# Side-chain replacements in a nanobody against a halobacterial output domain

The target is a halobacterial output domain-containing protein from Haloarculaceae.

Target sequence: MVDEPSSDDESPKRSLIKREVEPAEDEANFRVLETIADVEGVDVTALPPLYERIDHILDHLFDTPPAPEAQVVITFSYYGYRVRVDQEGHIELTRLNGAPESWNGQS

Starting nanobody, numbered sequentially along the chain: QVQLVETGGGLVQPGGSLRLSCTASGFTFSKSVMTWYRQAPGKQRELVAVITSRDGKINYTDSVRGRFTISRDNTKNMVYLQMNSLKPEDTAVYYCNVLSGKSWGQGTQVTVSS

The predicted pose of the binder on its target:
């Protein structure tokens, strides 16, 4: 029997945003922020500090990355999005239901 | 160990200019996204400007866009903030950092007062 969450099953295409960035050293954090900023229509400077939300898990995804065979994918929630980023620079954002009006640096 | 040394602050009249410098060590500067933050008394530290390394993309917070210019010199491991048309609202301690950095320098005080 499959249980369905009732709150997020209606808008998968509205919720999915895909970008590809060139994986450059020490830029994974910026490229995630940039992607979200573009979708939100704000500057990256308006977003809460990413590292305070997810620590440093992205720091080495592009810089001294894991072996290509590992195919590491990092998935986390930030600023009302489910974020997926991989070693090849693919970034996917899915909007979370009930995203607040703003995550603008208020805890 | 990451070290960041900010200089160039001072007291200036409204409409004046200052150029801040940041010397950075303890990480691969030429591959890092560099930033300037500021913190006014009683306020949280805010991100003011960002400059990426490879493609040189630059972002500014709205209140400084058009007045401030961030730049970098990868051969000297330095990042700069040229601040023009300064306003009393720009009064703060200014800090440079890597975008995801946890280590902070002492900062440099900028005071804009008549």
């Amino acid at each position: 029997m499959v249980d369905e969450p009732s709150s997020d099953d209606e808008s998968p295409k509205r919720s999915l945003i895909k970008r590809e960035v060139e994986p450059a050293e020490d830029e994974a954090n910026f490229r995630v922020l940039e992607t979200i900023a573009d979708v939100e229509g704000v500057d990256v400077t308006a977003l809460p500090p990413l590292y305070e939300r997810i620590d440093h898990i992205l720091d080495h995804l592009f810089d001294t990355p894991p072996a290509p065979e590992a195919q590491v994918v990092i998935t986390f929630s930030y600023y009302g999005y489910r974020v997926r980023v991989d070693q090849e620079g693919h970034i996917e954002l899915t909007r979370l239901n009930g995203a607040p009006e703003s995550w603008n640096g208020q805890s | 160990q990451v070290q960041l040394v900010e200089t160039g602050g001072g007291l200036v009249q409204p409409g004046g200019s200052l150029r801040l410098s940041c010397t950075a060590s303890g990480f691969t500067f030429s591959k890092s996204v560099m930033t300037w933050y500021r913190q006014a008394p009683g306020k949280q530290r805010e991100l003011v400007a960002v400059i990426t390394s490879r493609d040189g993309k630059i972002n500014y917070t709205d209140s400084v866009r058009g007045r401030f210019t961030i730049s970098r010199d990868n051969t000297k491991n330095m990042v700069y903030l040229q601040m023009n048309s300064l306003k009393p609202e720009d009064t703060a301690v200014y800090y440079c950092n890597v975008l995801s950095g946890k280590s902070w320098g002492q900062g440099t005080q900028v005071t804009v007062s008549s």

Every structure and every effect on binding described here is computed, not measured.

## Variant 1: G56->D

The binder is modified through G56->D in CDR2, and its predicted affinity for the target holds steady. Neither glycine nor aspartate makes a lasting contact with the target, which probably explains why the added charge matters so little. The starting sequence remains the working design.

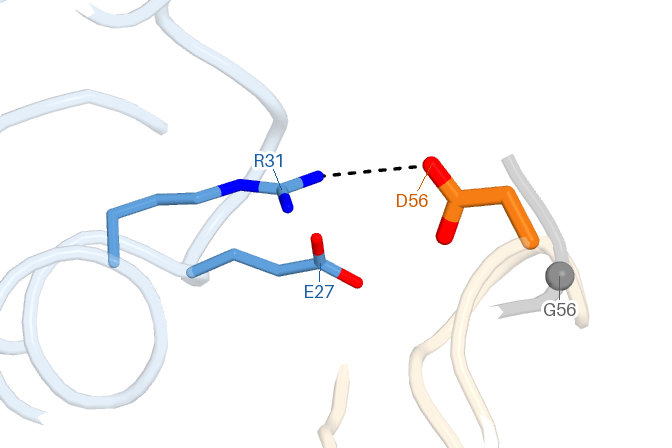
G56->D near target E27 and R31, with the old side chain in gray, the new one in orange and target residues in blue. Dashes in these pictures mark polar contacts in a single prediction; the text goes by what most predictions agree on, which may be fewer bonds.

## Variant 2: S32->K + K102->G

The S32->K + K102->G variant is predicted to bind the target far better. In CDR1, S32 has no stable partner, and the new lysine only grazes target E27. In CDR3, K102 lies against target Y51 and H56 and forms a salt bridge with target D55, all of which glycine gives up. Elsewhere, binder K31 gains a salt bridge to target D63.

These contacts do not readily explain so large a gain. Lysine may suit the acidic surface facing CDR1, or glycine may let CDR3 settle more comfortably, but neither replacement can be credited separately. Both enter the working design.

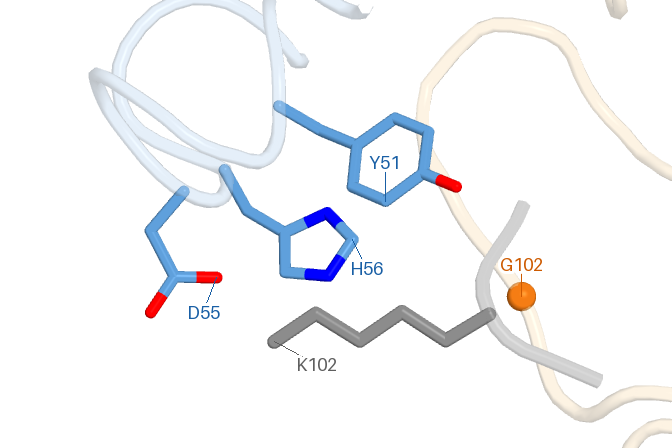
K102->G with target Y51, D55 and H56.

## Variant 3: D55->F + K57->L

If D55->F + K57->L is applied to the binder, binding is expected to go down sharply. In the working design, these CDR2 residues each form a salt bridge, binder D55 with target R31 and binder K57 with target E34, although each also sits near a like charge. The lysine additionally rests against target F30.

The variant cannot be placed reliably on the target, so its contacts are unknown. Hydrophobic side chains cannot supply either salt bridge, a plausible cost that cannot be divided between the two replacements. Neither is kept.

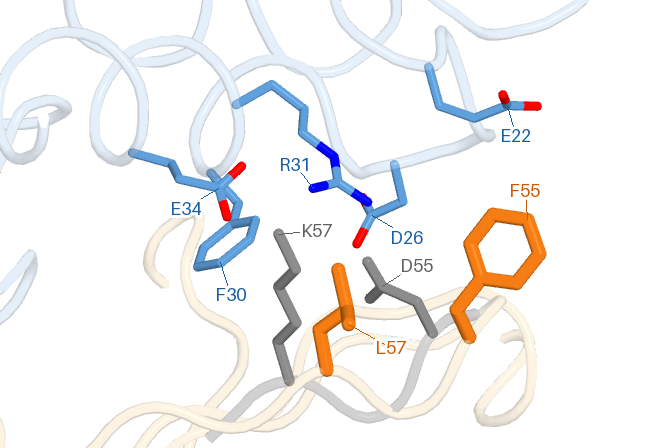
D55->F + K57->L with target E22, D26, F30, R31 and E34.

## Variant 4: S100->F

For this binder, S100->F is predicted to hinder binding severely. S100 in CDR3 makes a hydrogen bond to target E27 and a backbone hydrogen bond to target H56. Phenylalanine instead lies against target L33, P49, L50 and D55, and the binder shifts position. Binder R54 gains a salt bridge to target D26, but binder K57 leaves target F30 and binder L99 leaves target L33.

The ring seems to find its new contacts at the expense of the existing fit. The working design keeps serine.

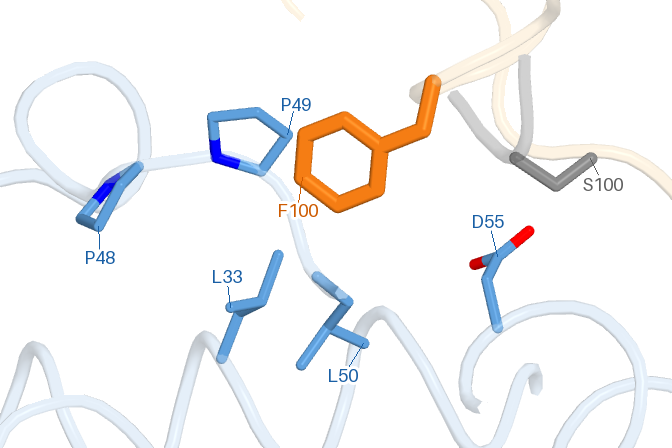
S100->F with target L33, P48, P49, L50 and D55, the old binder laid onto the new pose.

## Variant 5: S100->P

The binder is modified through S100->P, and its computed affinity falls steeply. No dependable bound arrangement emerges. Proline lacks both the hydroxyl and the backbone NH of serine, and it restricts loop shape, so it may be unable to preserve the hydrogen bonds to target E27 and H56. The replacement is dropped.

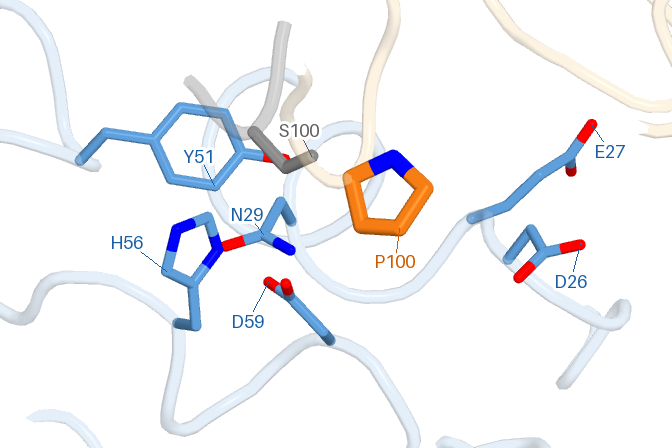
S100->P with target D26, E27, N29, Y51, H56 and D59.

## Variant 6: S100->L

The S100->L variant is expected to bind far worse. Its position on the target is uncertain, so nothing can be identified in place of serine's hydrogen bonds. Leucine, proline and phenylalanine differ in shape, but all are larger and less polar than serine, suggesting that this site prefers a small residue capable of hydrogen bonding. The working design retains S100.

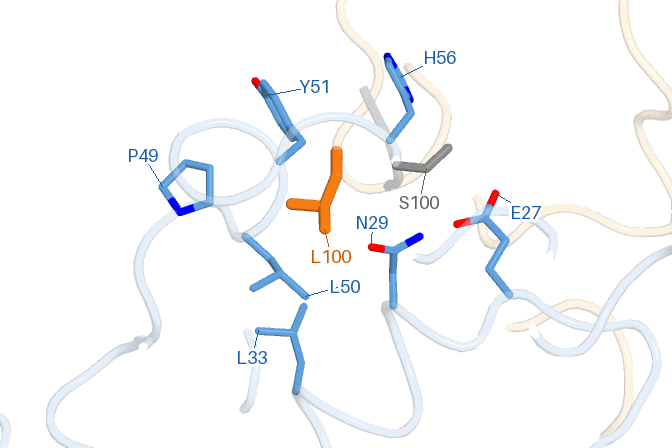
S100->L laid onto the earlier design's pose, with target E27, N29, L33, P49, L50, Y51 and H56.

## Variant 7: S53->K

If S53->K is applied to the binder, predicted binding stays about flat. S53 in CDR2 only brushes target D26, whereas the longer lysine donates a hydrogen bond to the backbone of target A24. Binder T52 also gains a hydrogen bond to target D26.

In exchange, binder D55 loses its salt bridge to target R31, and binder Y60 loses a backbone hydrogen bond to target T45. The gains and losses appear to cancel, and the working design is unchanged.

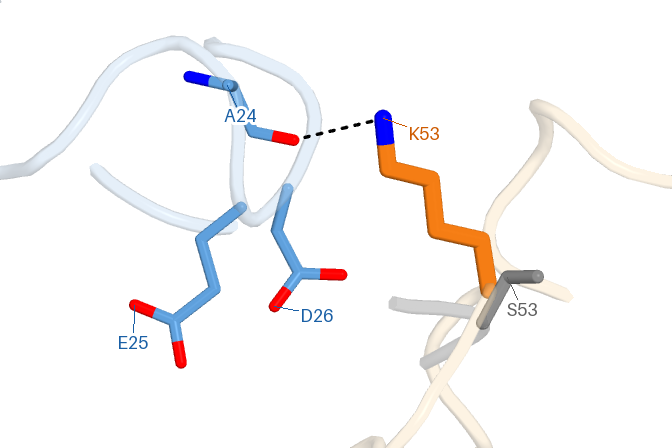
S53->K with target A24, E25 and D26.

## Variant 8: G101->L

For this binder, G101->L greatly hinders modelled binding. G101 in CDR3 makes a backbone hydrogen bond to target H56, while leucine merely skims target Y51 and H56. Farther away, binder K31 loses its salt bridge to target D63, and binder K57 comes off target F30. Leucine apparently disturbs the loop's fit while offering little packing in return, and it is not carried forward.

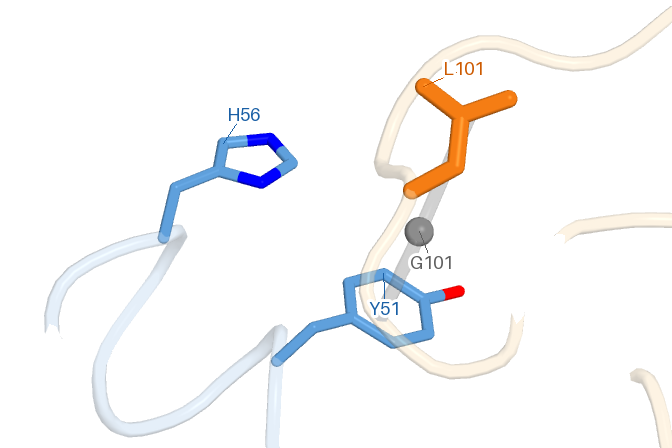
G101->L with target Y51 and H56.

## Variant 9: T52->M

The binder is altered through T52->M, and its predicted affinity falls a long way. T52 in CDR2 sits against target F30, and methionine reaches both that ring and target E27. Binder K32 gains a salt bridge and binder V33 a backbone hydrogen bond, both to target D26, while binder N59 meets target F30.

However, binder V33 loses its own packing against F30, and the salt bridges from binder K31 to target D63 and from binder D55 to target R31 disappear. The longer side chain may upset a close fit around the ring. Threonine stays.

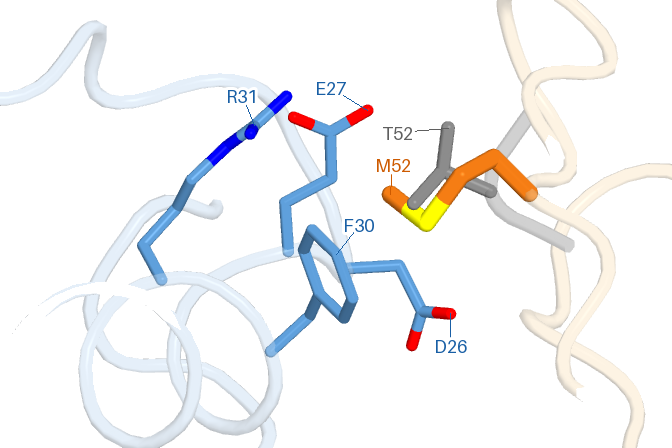
T52->M with target D26, E27, F30 and R31.

## Variant 10: G101->S

The G101->S variant is predicted to bind the target worse. Serine makes only glancing contact with target Y51 and, like leucine, loses the backbone hydrogen bond to target H56. Because a small polar residue and a larger hydrophobic one share this loss, backbone placement may matter more here than side-chain polarity. The working design keeps G101.

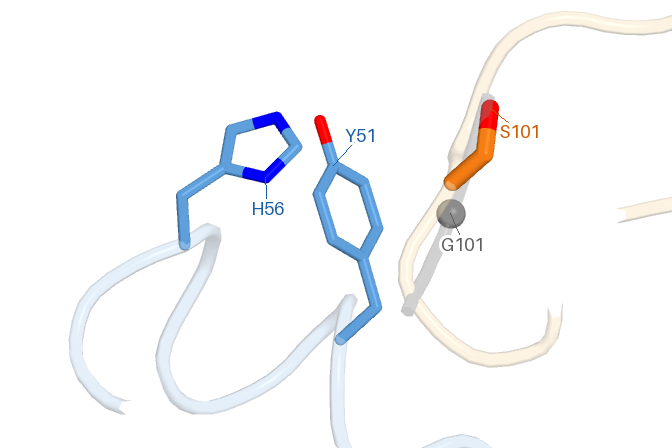
G101->S with target Y51 and H56.

## Variant 11: D55->S

If D55->S is applied to the binder, binding is expected to go up. Binder D55 pairs with target R31 but also lies close to the negative charge of target D26. Serine trades this mixed situation for hydrogen bonds to target E27 through both backbone and side chain.

Binder K32 now rests against target D26 and forms a salt bridge with it, and binder T52 gains contact with target E27. Binder K57 loses its packing against target E34 but keeps the salt bridge. Removing a negative charge beside an acidic loop, while adding a hydrogen bond donor, plausibly outweighs the lost pairing with target R31. S55 joins K32 and G102 in the working design.

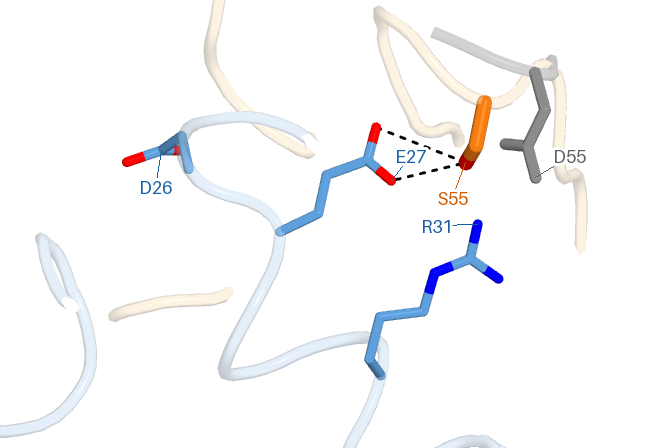
D55->S with target D26, E27 and R31.

## Variant 12: S55->E + S100->G

For this binder, S55->E + S100->G is computed to hinder binding heavily. In the working design, S55 hydrogen-bonds to target E27 and S100 makes a backbone hydrogen bond to target H56. The variant has no trustworthy placement for comparison. Glutamate returns negative charge to a position facing the acidic loop, and glycine may make CDR3 too flexible. Either or both could be responsible, and neither is adopted.

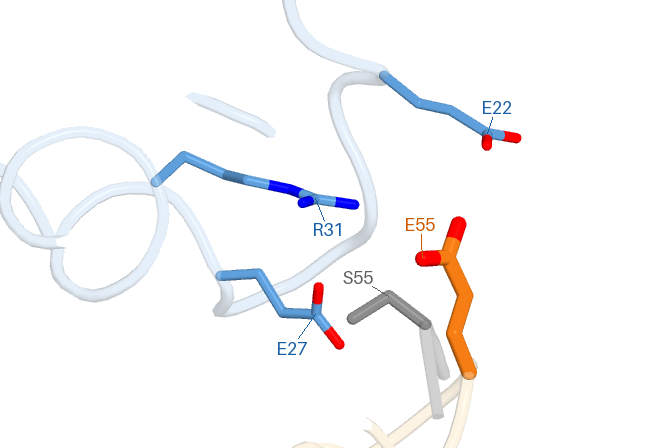
S55->E laid onto the earlier design's pose, with target E22, E27 and R31.

## Variant 13: V33->R

The binder is modified through V33->R, and its modelled affinity drops sharply. V33 in CDR1 nestles against target E27 and F30, but with arginine the binding geometry is left unresolved. Although positive charge might seem suited to the nearby glutamate, a long charged side chain probably fits poorly where compact valine meets the aromatic ring. The working design keeps valine.

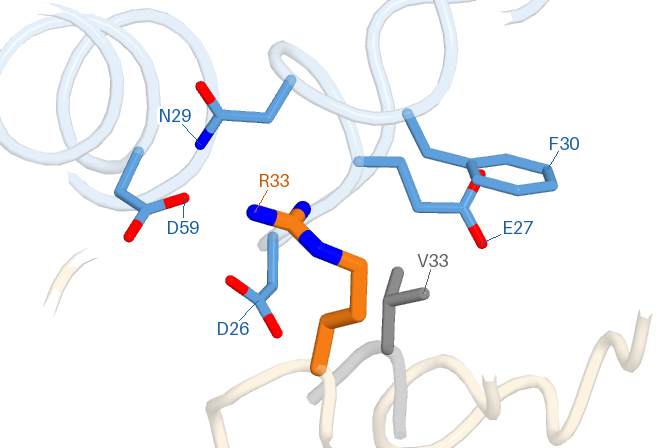
V33->R with target D26, E27, N29, F30 and D59.

## Variant 14: N59->K

The N59->K variant is expected to bind less well. N59 in CDR2 hydrogen-bonds to target D43 and lies against both it and target V44. Lysine turns instead to target F30 and forms a salt bridge with target E34, against which binder K57 also packs again.

Since K57 already pairs with that glutamate, a second lysine may add too little to repay the abandoned contacts. Asparagine is retained.

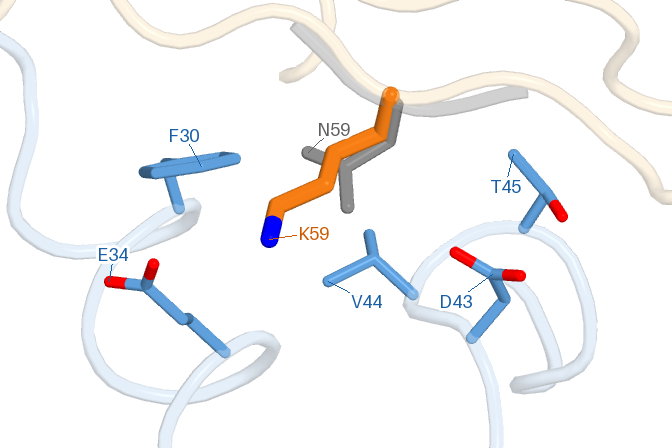
N59->K with target F30, E34, D43, V44 and T45.

## Variant 15: K57->Y

If K57->Y is applied to the binder, predicted binding goes down. Tyrosine preserves contact with target F30, reaches target V44 and removes a positive charge near target R31, but it forfeits the salt bridge to target E34.

The surroundings also rearrange. Binder V33 gains a backbone hydrogen bond to target E27, and binder T52 meets target D26. Meanwhile, binder K32 loses its hold on D26, binder V50 leaves target F30, and binder D62 approaches the like-charged target D43. The lost salt bridges may be worth more than the new contacts, and the working design keeps K57.

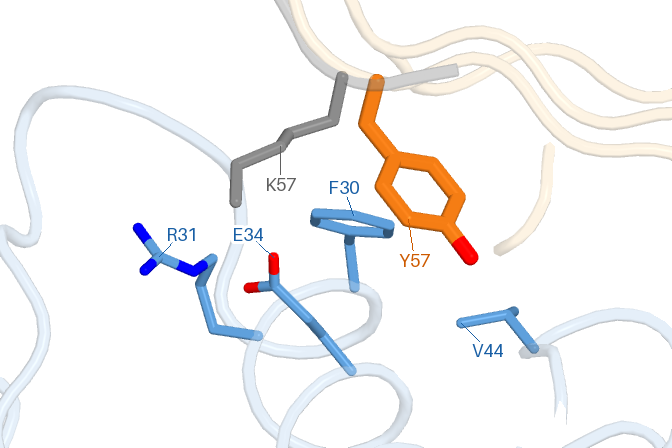
K57->Y with target F30, R31, E34 and V44.

## Variant 16: G101->V

For this binder, G101->V is predicted to be roughly binding-neutral. In the current working design, G101 has only faint contact with target Y51 and H56. Valine settles against that tyrosine and makes a backbone hydrogen bond to the histidine. Binder R54 gains packing with target A24, and binder S100 gains a hydrogen bond to target D59. Binder V33 gains a backbone hydrogen bond to target D26 but loses contact with target F30.

Valine makes the backbone bond that leucine and serine lack, which may be why it is tolerated. However, it is tested alongside binder S55 and they are tested alongside D55, so the comparison is indirect. Glycine stays.

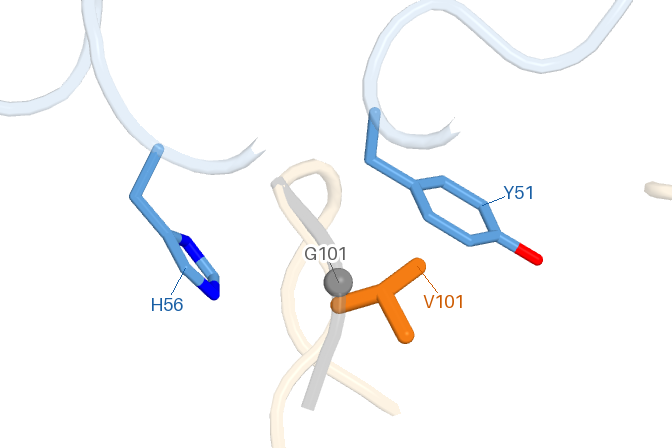
G101->V with target Y51 and H56.

## The design with S32->K + D55->S + K102->G

The best design overall carries S32->K + D55->S + K102->G. It is predicted to bind far better than the starting nanobody, and its interface is modelled with confidence.

Final sequence: QVQLVETGGGLVQPGGSLRLSCTASGFTFSKKVMTWYRQAPGKQRELVAVITSRSGKINYTDSVRGRFTISRDNTKNMVYLQMNSLKPEDTAVYYCNVLSGGSWGQGTQVTVSS

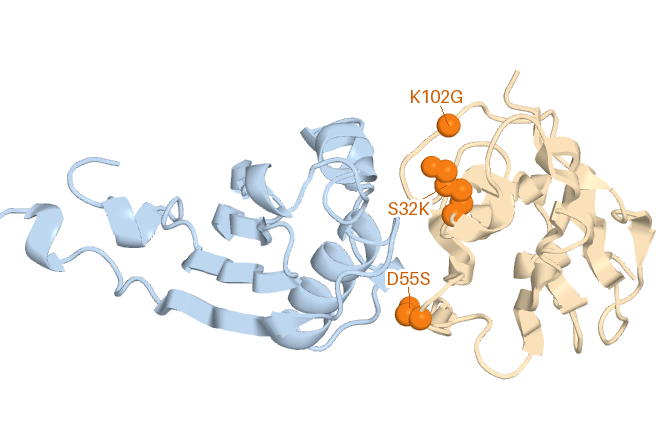
The whole final complex, with the target in pale blue, the binder in pale orange and the side chains that differ from the start as orange spheres.

## What this target wants from a binder

The predictions favor a close fit around F30, on a target helix. Binder V33, V50, T52, K57 and L99 all meet this ring, and L99 also covers target N29 and L33. Compact side chains are preferred at binder positions 33 and 52, while lysine at 57 supplies both packing and a salt bridge to target E34.

Along the target's acidic loop, the favored design offers positive or small polar groups: binder R54 pairs with target E25, binder K32 pairs with target D26, and binder S55 hydrogen-bonds to target E27. The benefit of K32 is seen only together with G102. At target D43, V44 and T45, binder N59 fares better than lysine and is supported by framework residues L47, T61 and R65, whose replacement is untested. In CDR3, the predictions favor serine at 100, with its backbone bond to target H56, and glycine at 101, where valine is also tolerated in the final design.

The binder replacements to avoid are arginine at 33, methionine at 52, larger nonpolar residues at 100, and leucine or serine at 101, along with acidic residues at 55 and loss of the positive charge at 57. Across these predictions, new contacts often fail to help when they displace existing ones around target F30.